The target was a DUF402 domain-containing protein from Staphylococcaceae: MKEYNVNTYKYDNSIHYSWKSELIEESETYILLKSLPPRKLIHHTRGQTFVYDNASLEFISKSDGFTINTDIYRDGDIEYYCNICSLPILKENNINIVDLDIDMIIDKEGKYYFVDEDEFEINKIKYQYPDSLITKVNHLKENLESLYRNNVFPFDGFLLRNIENLKNYIK

The starting design was a 78-residue minibinder: DDDDEFVDEIAERFADRFLRRNLNEEVIYLSDFLDEMESAFRRLLKRRTDYDDDEFDRVVERRQGRAERQLFRYIRRN

Backbone model:
């Protein structure tokens, strides 16, 4: 069983979050992880550790600049929390990712919307994002939206099957 | 939905209070927040109840689930 420390960073390389996850599978284009309760999210910005009582399925694209976190909620509903980010850098047992502000939420009814676009506008100034990064983020947003709308991997049933497997594992 | 907006408003108020109350704690157990949300929703539903016991429990659980998602999103964003 292989365990990773997932570390997220702000654009200035300051550490933001850390948590531990267990490897389900890894390919040339993605990493799939699970995090079992009690889950410990180290929130470095707040200086606090949050302890969650639920499991999570975590998908990290190695090629397309996004992650997808799917928490197993009390009511059994499925919601995808997708984050636009850098490509992951793997060093030993660490997966290091730069958060690029924008998230896409896909709700239980399959509707999606982007959040934190105001945070992106603030951080453009704060971190002096180059124009090339801004263009890249917009492309990554469009690509992620297209994958979902067209039921392209990992939205082609891959995530749903692995969520079901995780639910059965933790029973 | 009006039900969803109501749940969101309550969850936001309780999340803000919970996080402020725990501002100086090094470790925060989100199960404590969920217990508070359960108690709050059970009290609020009693004032509106036409539900039998099973339906009451299901509605409370749904509302806790929605509050849970709200808090998790908030923590991820901030």
């Amino acid at each position: 069983m292989k365990e990773y420390n997932v570390n997220t960073y702000k654009y200035d390389n300051s550490i933001h979050y850390s948590w531990k996850s267990e490897l389900i599978e890894e390919s040339e284009t993605y990493i799939l992880l699970k995090s079992l309760p009690p889950r410990k999210l180290i929130h470095h910005t707040r200086g606090q550790t949050f302890v969650y009582d639920n499991a999570s399925l975590e998908f990290i694209s190695k090629s397309d600049g996004f992650t997808i976190n799917t928490d197993i909620y009390r009511d059994g509903d499925i919601e995808y929390y997708c984050n636009i980010c850098s490509l992951p850098i793997l060093k030993e047992n660490n997966i290091n990712i730069v958060d690029l502000d924008i998230d896409m939420i896909i709700d239980k009814e399959g509707k999606y919307y982007f959040v934190d676009e105001d945070e992106f506008e603030i951080n453009k100034i704060k971190y002096q994002y180059p124009d090339s990064l801004i263009t890249k983020v917009n492309h990554l947003k469009e690509n992620l939206e297209s994958l979902y709308r067209n039921n392209v991997f990992p939205f082609d049933g891959f995530l749903l099957r692995n969520i079901e497997n995780l639910k059965n594992y933790i029973k | 939905d009006d039900d969803d907006e109501f749940v969101d408003e309550i969850a936001e108020r309780f999340a803000d209070r919970f996080l402020r109350r725990n501002l100086n704690e090094e470790v925060i157990y989100l199960s404590d927040f969920l217990d508070e949300m359960e108690s709050a929703f059970r009290r609020l539903l009693k004032r509106r109840t036409d539900y039998d016991d099973d339906e009451f429990d299901r509605v409370v659980e749904r509302r806790q689930g929605r509050a849970e998602r709200q808090l998790f999103r908030y923590i991820r964003r901030n």

The site lay on the target's strands and adjoining loops. The binder's short strand, around Glu26 and Ile28, paired through backbone hydrogen bonds with target Thr49 and Val51, and binder Leu30 rested against target Phe50 and Tyr52. The binder's third helix set Phe72 against target Tyr52 and Tyr73 and presented arginines to the target's acidic side chains. All structures and binding effects described here were computed, not measured, and may be mistaken.

## Mutant 1

Following Gln64→Tyr and Arg73→Leu, the binder was predicted to bind more weakly than the starting design. Tyr64 lay against target Arg74, as glutamine had. Leu73, also in the third helix, still touched target Tyr81 but gave up the salt bridge to Glu79 and the packing against Ile105. Binder Arg76 also lost its salt bridge to target Asp71. These losses may have added up, although neither change could be singled out.

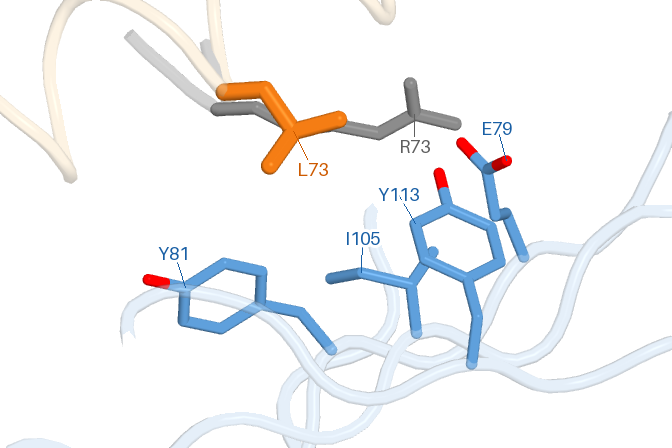
Arg73→Leu near target Glu79, Tyr81, Ile105 and Tyr113, with the old side chain gray, the new one orange and target residues blue. Throughout, dashed lines are the polar contacts of just the one model drawn; the discussion ignores those that don't recur across predictions.

## Mutant 2

Once Ile28→Val and Asn78→Leu were introduced, the design became a tighter binder in the model. Val28 preserved the strand pairing and the contact with target Phe50. At the binder's C-terminus, Asn78 had only grazed the target, whereas Leu78 packed against target Arg46 and Phe50 and made a backbone hydrogen bond to His43. A nonpolar side chain covering an aromatic ring was a plausible source of the gain, though valine may have contributed. Both changes were carried forward.

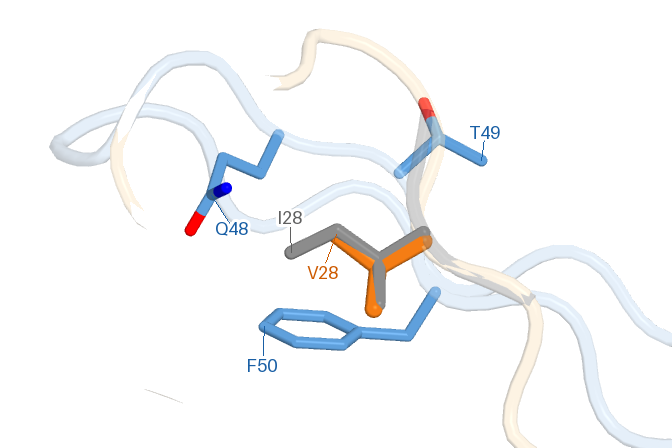
Ile28→Val beside target Gln48, Thr49 and Phe50.

## Mutant 3

According to the model, Glu25→Lys with Arg69→Lys likely had no effect on binding relative to the best design so far. Binder loop residue 25 kept its backbone hydrogen bond to target Gln48 despite the charge reversal. Lys69 traded packing on target Glu79 for Asp77 and formed salt bridges with Asp75 and Asp77, so either positive side chain appeared to suit this acidic loop. Neither change was kept.

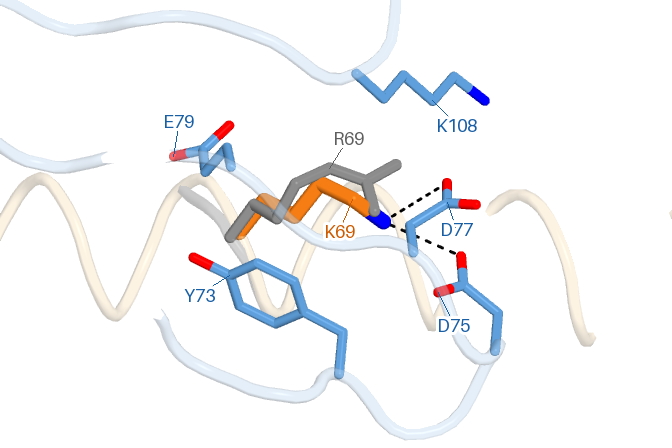
Arg69→Lys among target Tyr73, Asp75, Asp77, Glu79 and Lys108.

## Mutant 4

Following Leu23→Arg and Glu68→Gln, the binder was predicted to bind more strongly. Glu68 had placed a negative charge near target Asp53. Neutral Gln68 removed that pairing while still packing on target Tyr73 and hydrogen bonding to the Arg74 backbone. In the binder's loop, Arg23 retained the backbone bond to target Gln48 and added packing against Arg46, albeit between like charges. Relief of repulsion at position 68 was a reasonable but unproven explanation. This mutant became the best design so far.

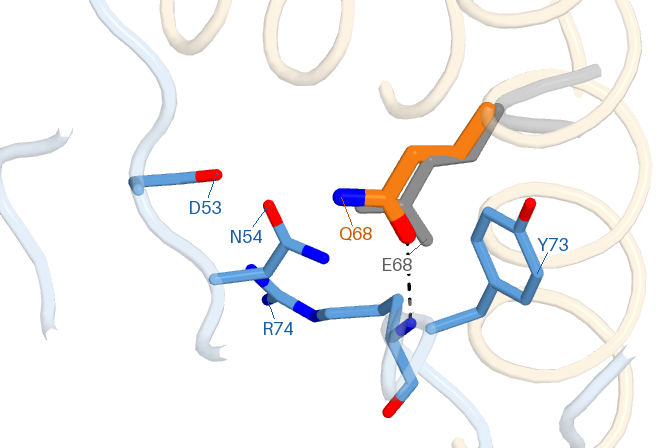
Glu68→Gln near target Asp53, Asn54, Tyr73 and Arg74.

## Mutant 5

Once Glu25→Ser and Leu34→Tyr were introduced, predicted binding was neither tighter nor weaker. Ser25 maintained the backbone bond to target Gln48. In the second helix, Leu34 had only brushed target Asp53, while Tyr34 reached Arg74. Binder Glu61 stopped packing on that same arginine, so one contact may simply have replaced another. The changes were set aside.

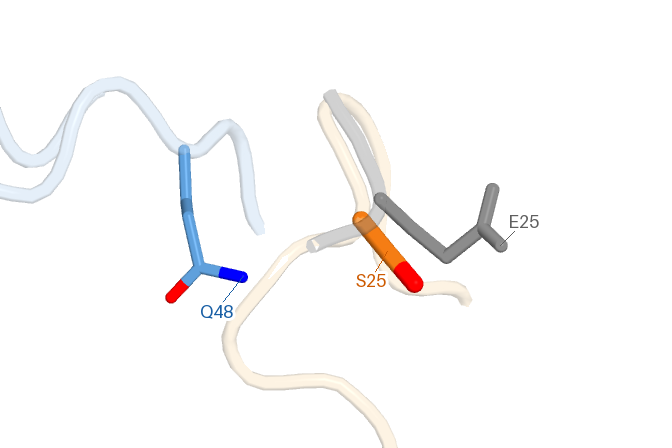
Glu25→Ser beside target Gln48.

## Mutant 6

The model indicated that Glu26→Gly with Arg73→Phe likely left binding unchanged. Even without a side chain, strand residue 26 paired with target Thr49. Phe73 lost arginine's salt bridge to target Glu79 and hydrogen bond to Tyr113, but packed on both Tyr81 and Ile105. Nonpolar contact perhaps compensated for the polar bonds. Neither change was retained.

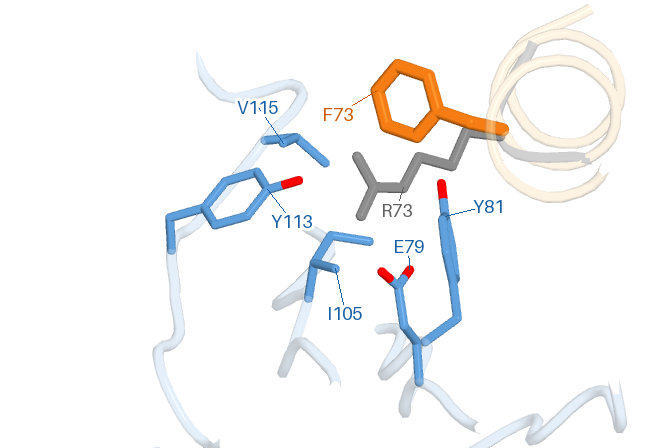
Arg73→Phe among target Glu79, Tyr81, Ile105, Tyr113 and Val115.

## Mutant 7

Following Glu26→Gln and Arg77→Lys, the binder was expected to bind as strongly as before. Gln26 kept the backbone pairing with target Thr49. At the end of the third helix, Arg77 had formed a salt bridge with target Asp116, which the shorter lysine scarcely reached. That bridge apparently contributed little, and the best design so far stood.

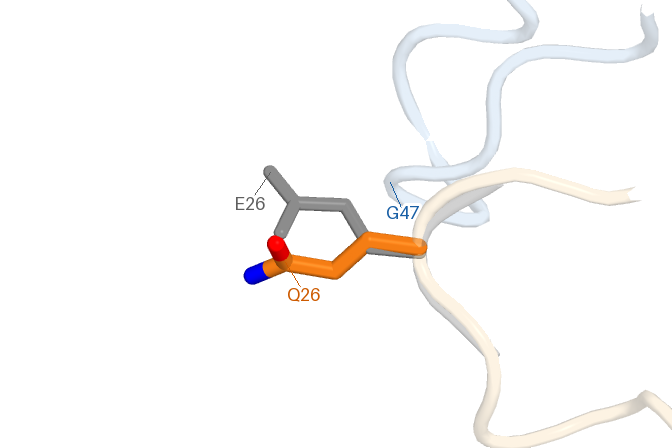
Glu26→Gln near target Gly47.

## Mutant 8

Once Glu61→Thr and Arg77→Asn were introduced, the modelled affinity stayed about the same. Thr61, in the third helix, packed against target Arg74 and Asp75 but lost glutamate's salt bridge to Arg74. Asn77 made only marginal contact with target Asp116. Both bridges thus seemed dispensable, perhaps because water competes well for charges at the edge of an interface. The changes were not adopted.

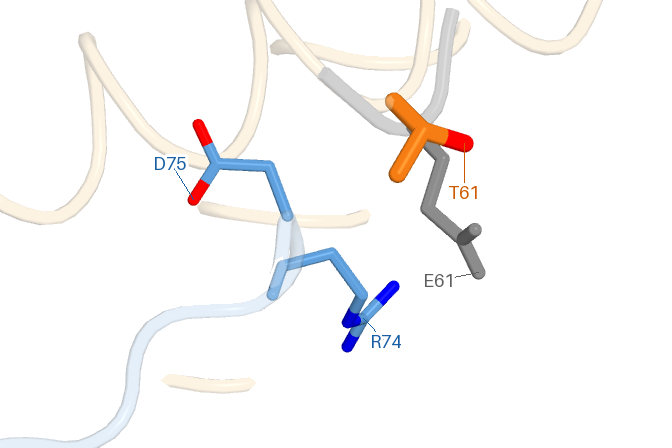
Glu61→Thr beside target Arg74 and Asp75.

## Mutant 9

From what the model showed, Leu30→Asp with Leu78→Thr likely diminished binding greatly. No reliable bound structure emerged, so the new contacts were unknown. Leu30, at the start of the second helix, had packed on target Phe50, Val51 and Tyr52, and Leu78 had also covered Phe50. Placing a charge and a smaller polar group against this nonpolar surface was probably costly, though the separate effects could not be resolved. Both leucines stayed.

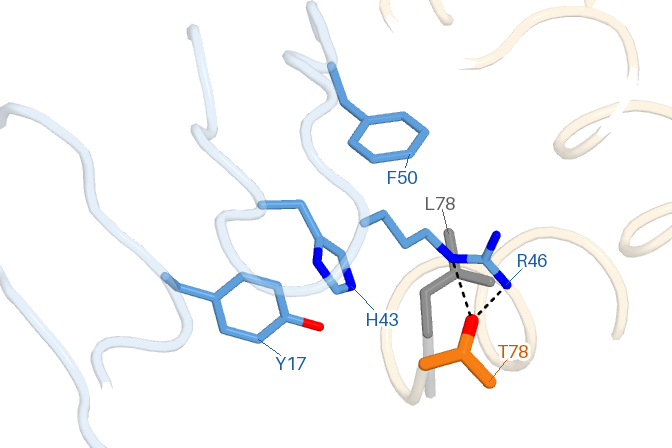
Leu78→Thr with target Tyr17, His43, Arg46 and Phe50.

## Mutant 10

Following Arg73→Phe and Leu78→Met, predicted binding was as strong as before. Phe73 again lost the polar bonds to target Glu79 and Tyr113 while keeping contact with Ile105. Met78 reproduced leucine's packing on target Arg46 and Phe50 and its backbone bond to His43, suggesting that another sizeable nonpolar residue could serve at the terminus. Neither change was carried forward.

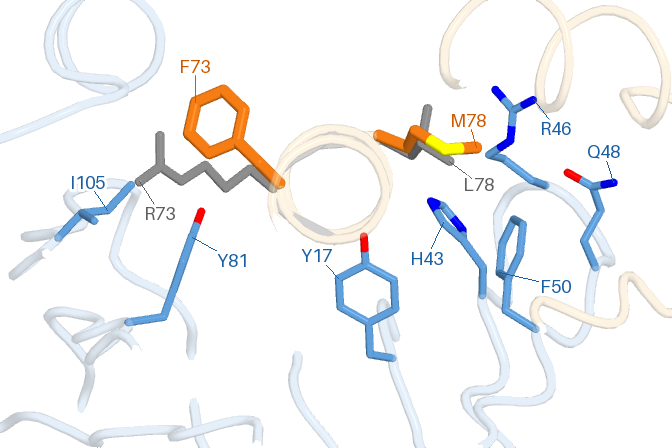
Leu78→Met and Arg73→Phe with target Tyr17, His43, Arg46, Gln48, Phe50, Tyr81 and Ile105.

## Mutant 11

Once Asn22→Ile and Arg66→Phe were introduced, the design became a weaker binder in the model. Ile22, in the first helix, kept its backbone bond to target Gln48 and added packing on Phe50. Phe66 removed a positive charge near target Lys108 but only skimmed Asp75. These local effects looked favorable and did not explain the decline. Neighboring binder Arg23 did lose its backbone bond to target Gln48, hinting at a disturbed loop. The mutant was discarded.

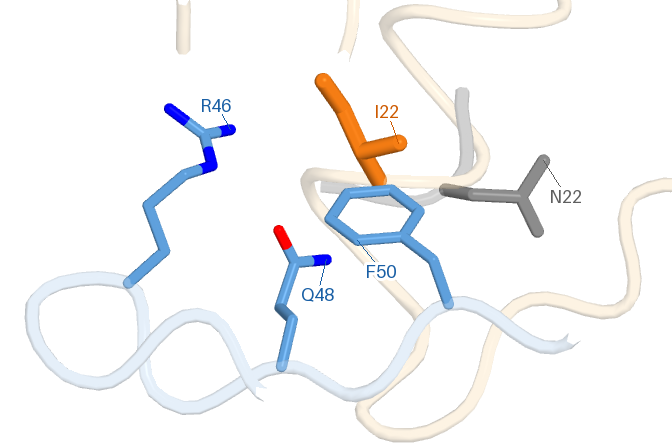
Asn22→Ile near target Arg46, Gln48 and Phe50.

## Mutant 12

By the model's account, Arg23→Glu with Leu30→Tyr likely reduced binding sharply. Glu23 kept the backbone bond to target Gln48 but no longer packed on Arg46. Tyr30 retained its backbone pairing with target Val51, yet packed only against Tyr52, losing Phe50 and Val51. Binder Gln68 and Arg76 also lost their bonds to target Arg74 and Asp71. The bulkier ring may have fitted poorly and shifted the third helix. Both replacements of Leu30 had now accompanied large predicted losses, although neither was tested alone. The pair was rejected.

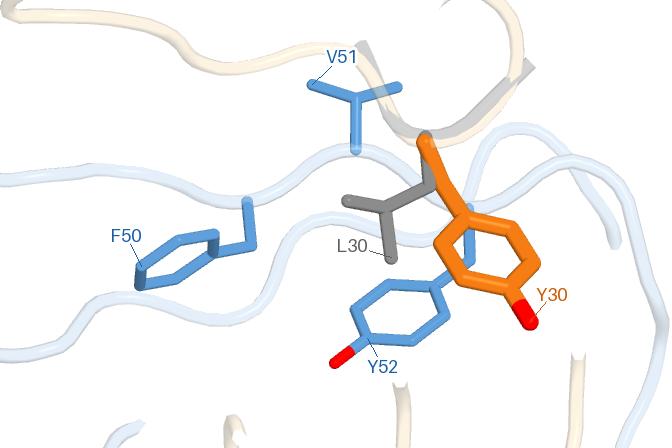
Leu30→Tyr beside target Phe50, Val51 and Tyr52.

## Mutant 13

Following Gly65→Ser and Arg73→Lys, the binder was predicted to bind about as well as before. Ser65 packed against target Asp75, where glycine had made little contact. Lys73 lost the hydrogen bond to target Tyr113 but kept the Glu79 salt bridge and packed on Tyr81 and Ile105, so its long, positive side chain seemed an adequate substitute. The best design so far was unaltered.

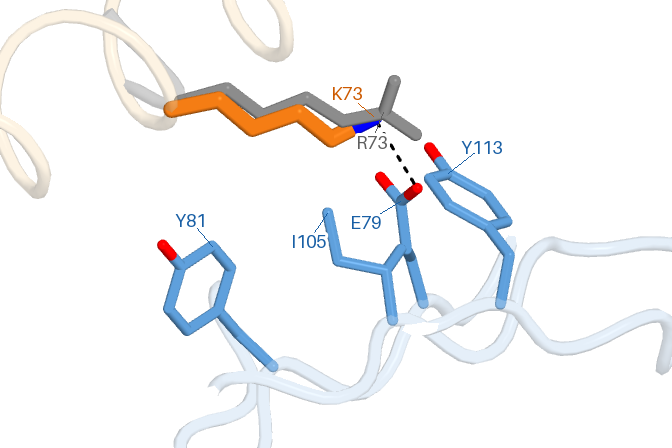
Arg73→Lys among target Glu79, Tyr81, Ile105 and Tyr113.

## Mutant 14

Once Arg23→Trp and Val28→Thr were introduced, computed binding became weaker. Trp23 still packed on target Arg46, now without charge repulsion, and Thr28 kept valine's strand pairing and contact with target Phe50. The contacts therefore offered no clear cause. Threonine resembles valine in shape but carries a hydroxyl, which may have been unwelcome against the aromatic ring. Neither change was kept.

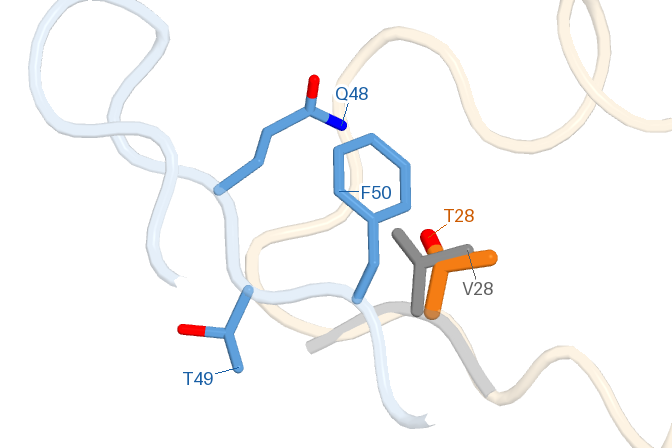
Val28→Thr beside target Gln48, Thr49 and Phe50.

## Mutant 15

The model suggested that Tyr29→Leu with Leu78→Lys likely diminished binding. Leu29, in the binder's strand, packed on target Val51 as tyrosine had. Lys78 abandoned target His43, Arg46 and Phe50 and only grazed His16 and Glu119. A positive charge would be poorly suited to a nonpolar spot beside an arginine, making the lost terminal packing the likelier cause. The changes were dropped.

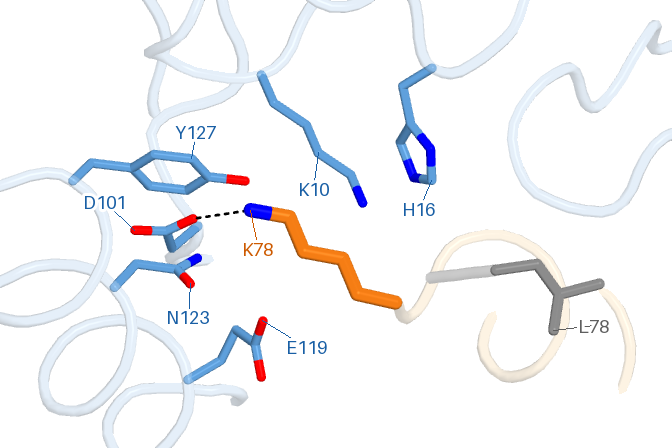
Leu78→Lys, with the old binder overlaid on the new pose, near target Lys10, His16, Asp101, Glu119, Asn123 and Tyr127.

## The resulting design

The best design overall was mutant 4, which carried Leu23→Arg, Ile28→Val, Glu68→Gln and Asn78→Leu. It was predicted to bind far better than the starting design, with a confidently modelled interface.

Its sequence was: DDDDEFVDEIAERFADRFLRRNRNEEVVYLSDFLDEMESAFRRLLKRRTDYDDDEFDRVVERRQGRAQRQLFRYIRRL

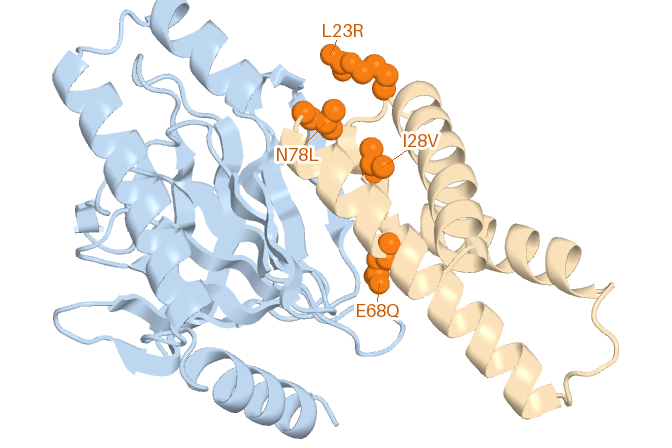
The whole final complex, with the target pale blue, the binder pale orange and the side chains that differ from the start as orange spheres.

The predictions favored a binder that paired its strand with target Thr49 and Val51 and covered the surface around target Phe50 and Tyr52 with nonpolar side chains: valine at binder position 28, leucine at 30, and leucine or methionine at 78. Polar or charged residues at these positions, and tyrosine at 30, appeared best avoided, with the caution that every change was tested in a pair.

Along the third helix, the favored arrangement had neutral glutamine at position 68 near target Asp53, a positive residue at 69 facing the acidic loop, and arginine, lysine or phenylalanine at 73 reaching target Ile105. Binder Phe72 and Arg76 made central contacts but were never varied. Positions 25 and 26, which bonded through their backbones, tolerated varied side chains, and the salt bridges from positions 61 and 77 appeared optional.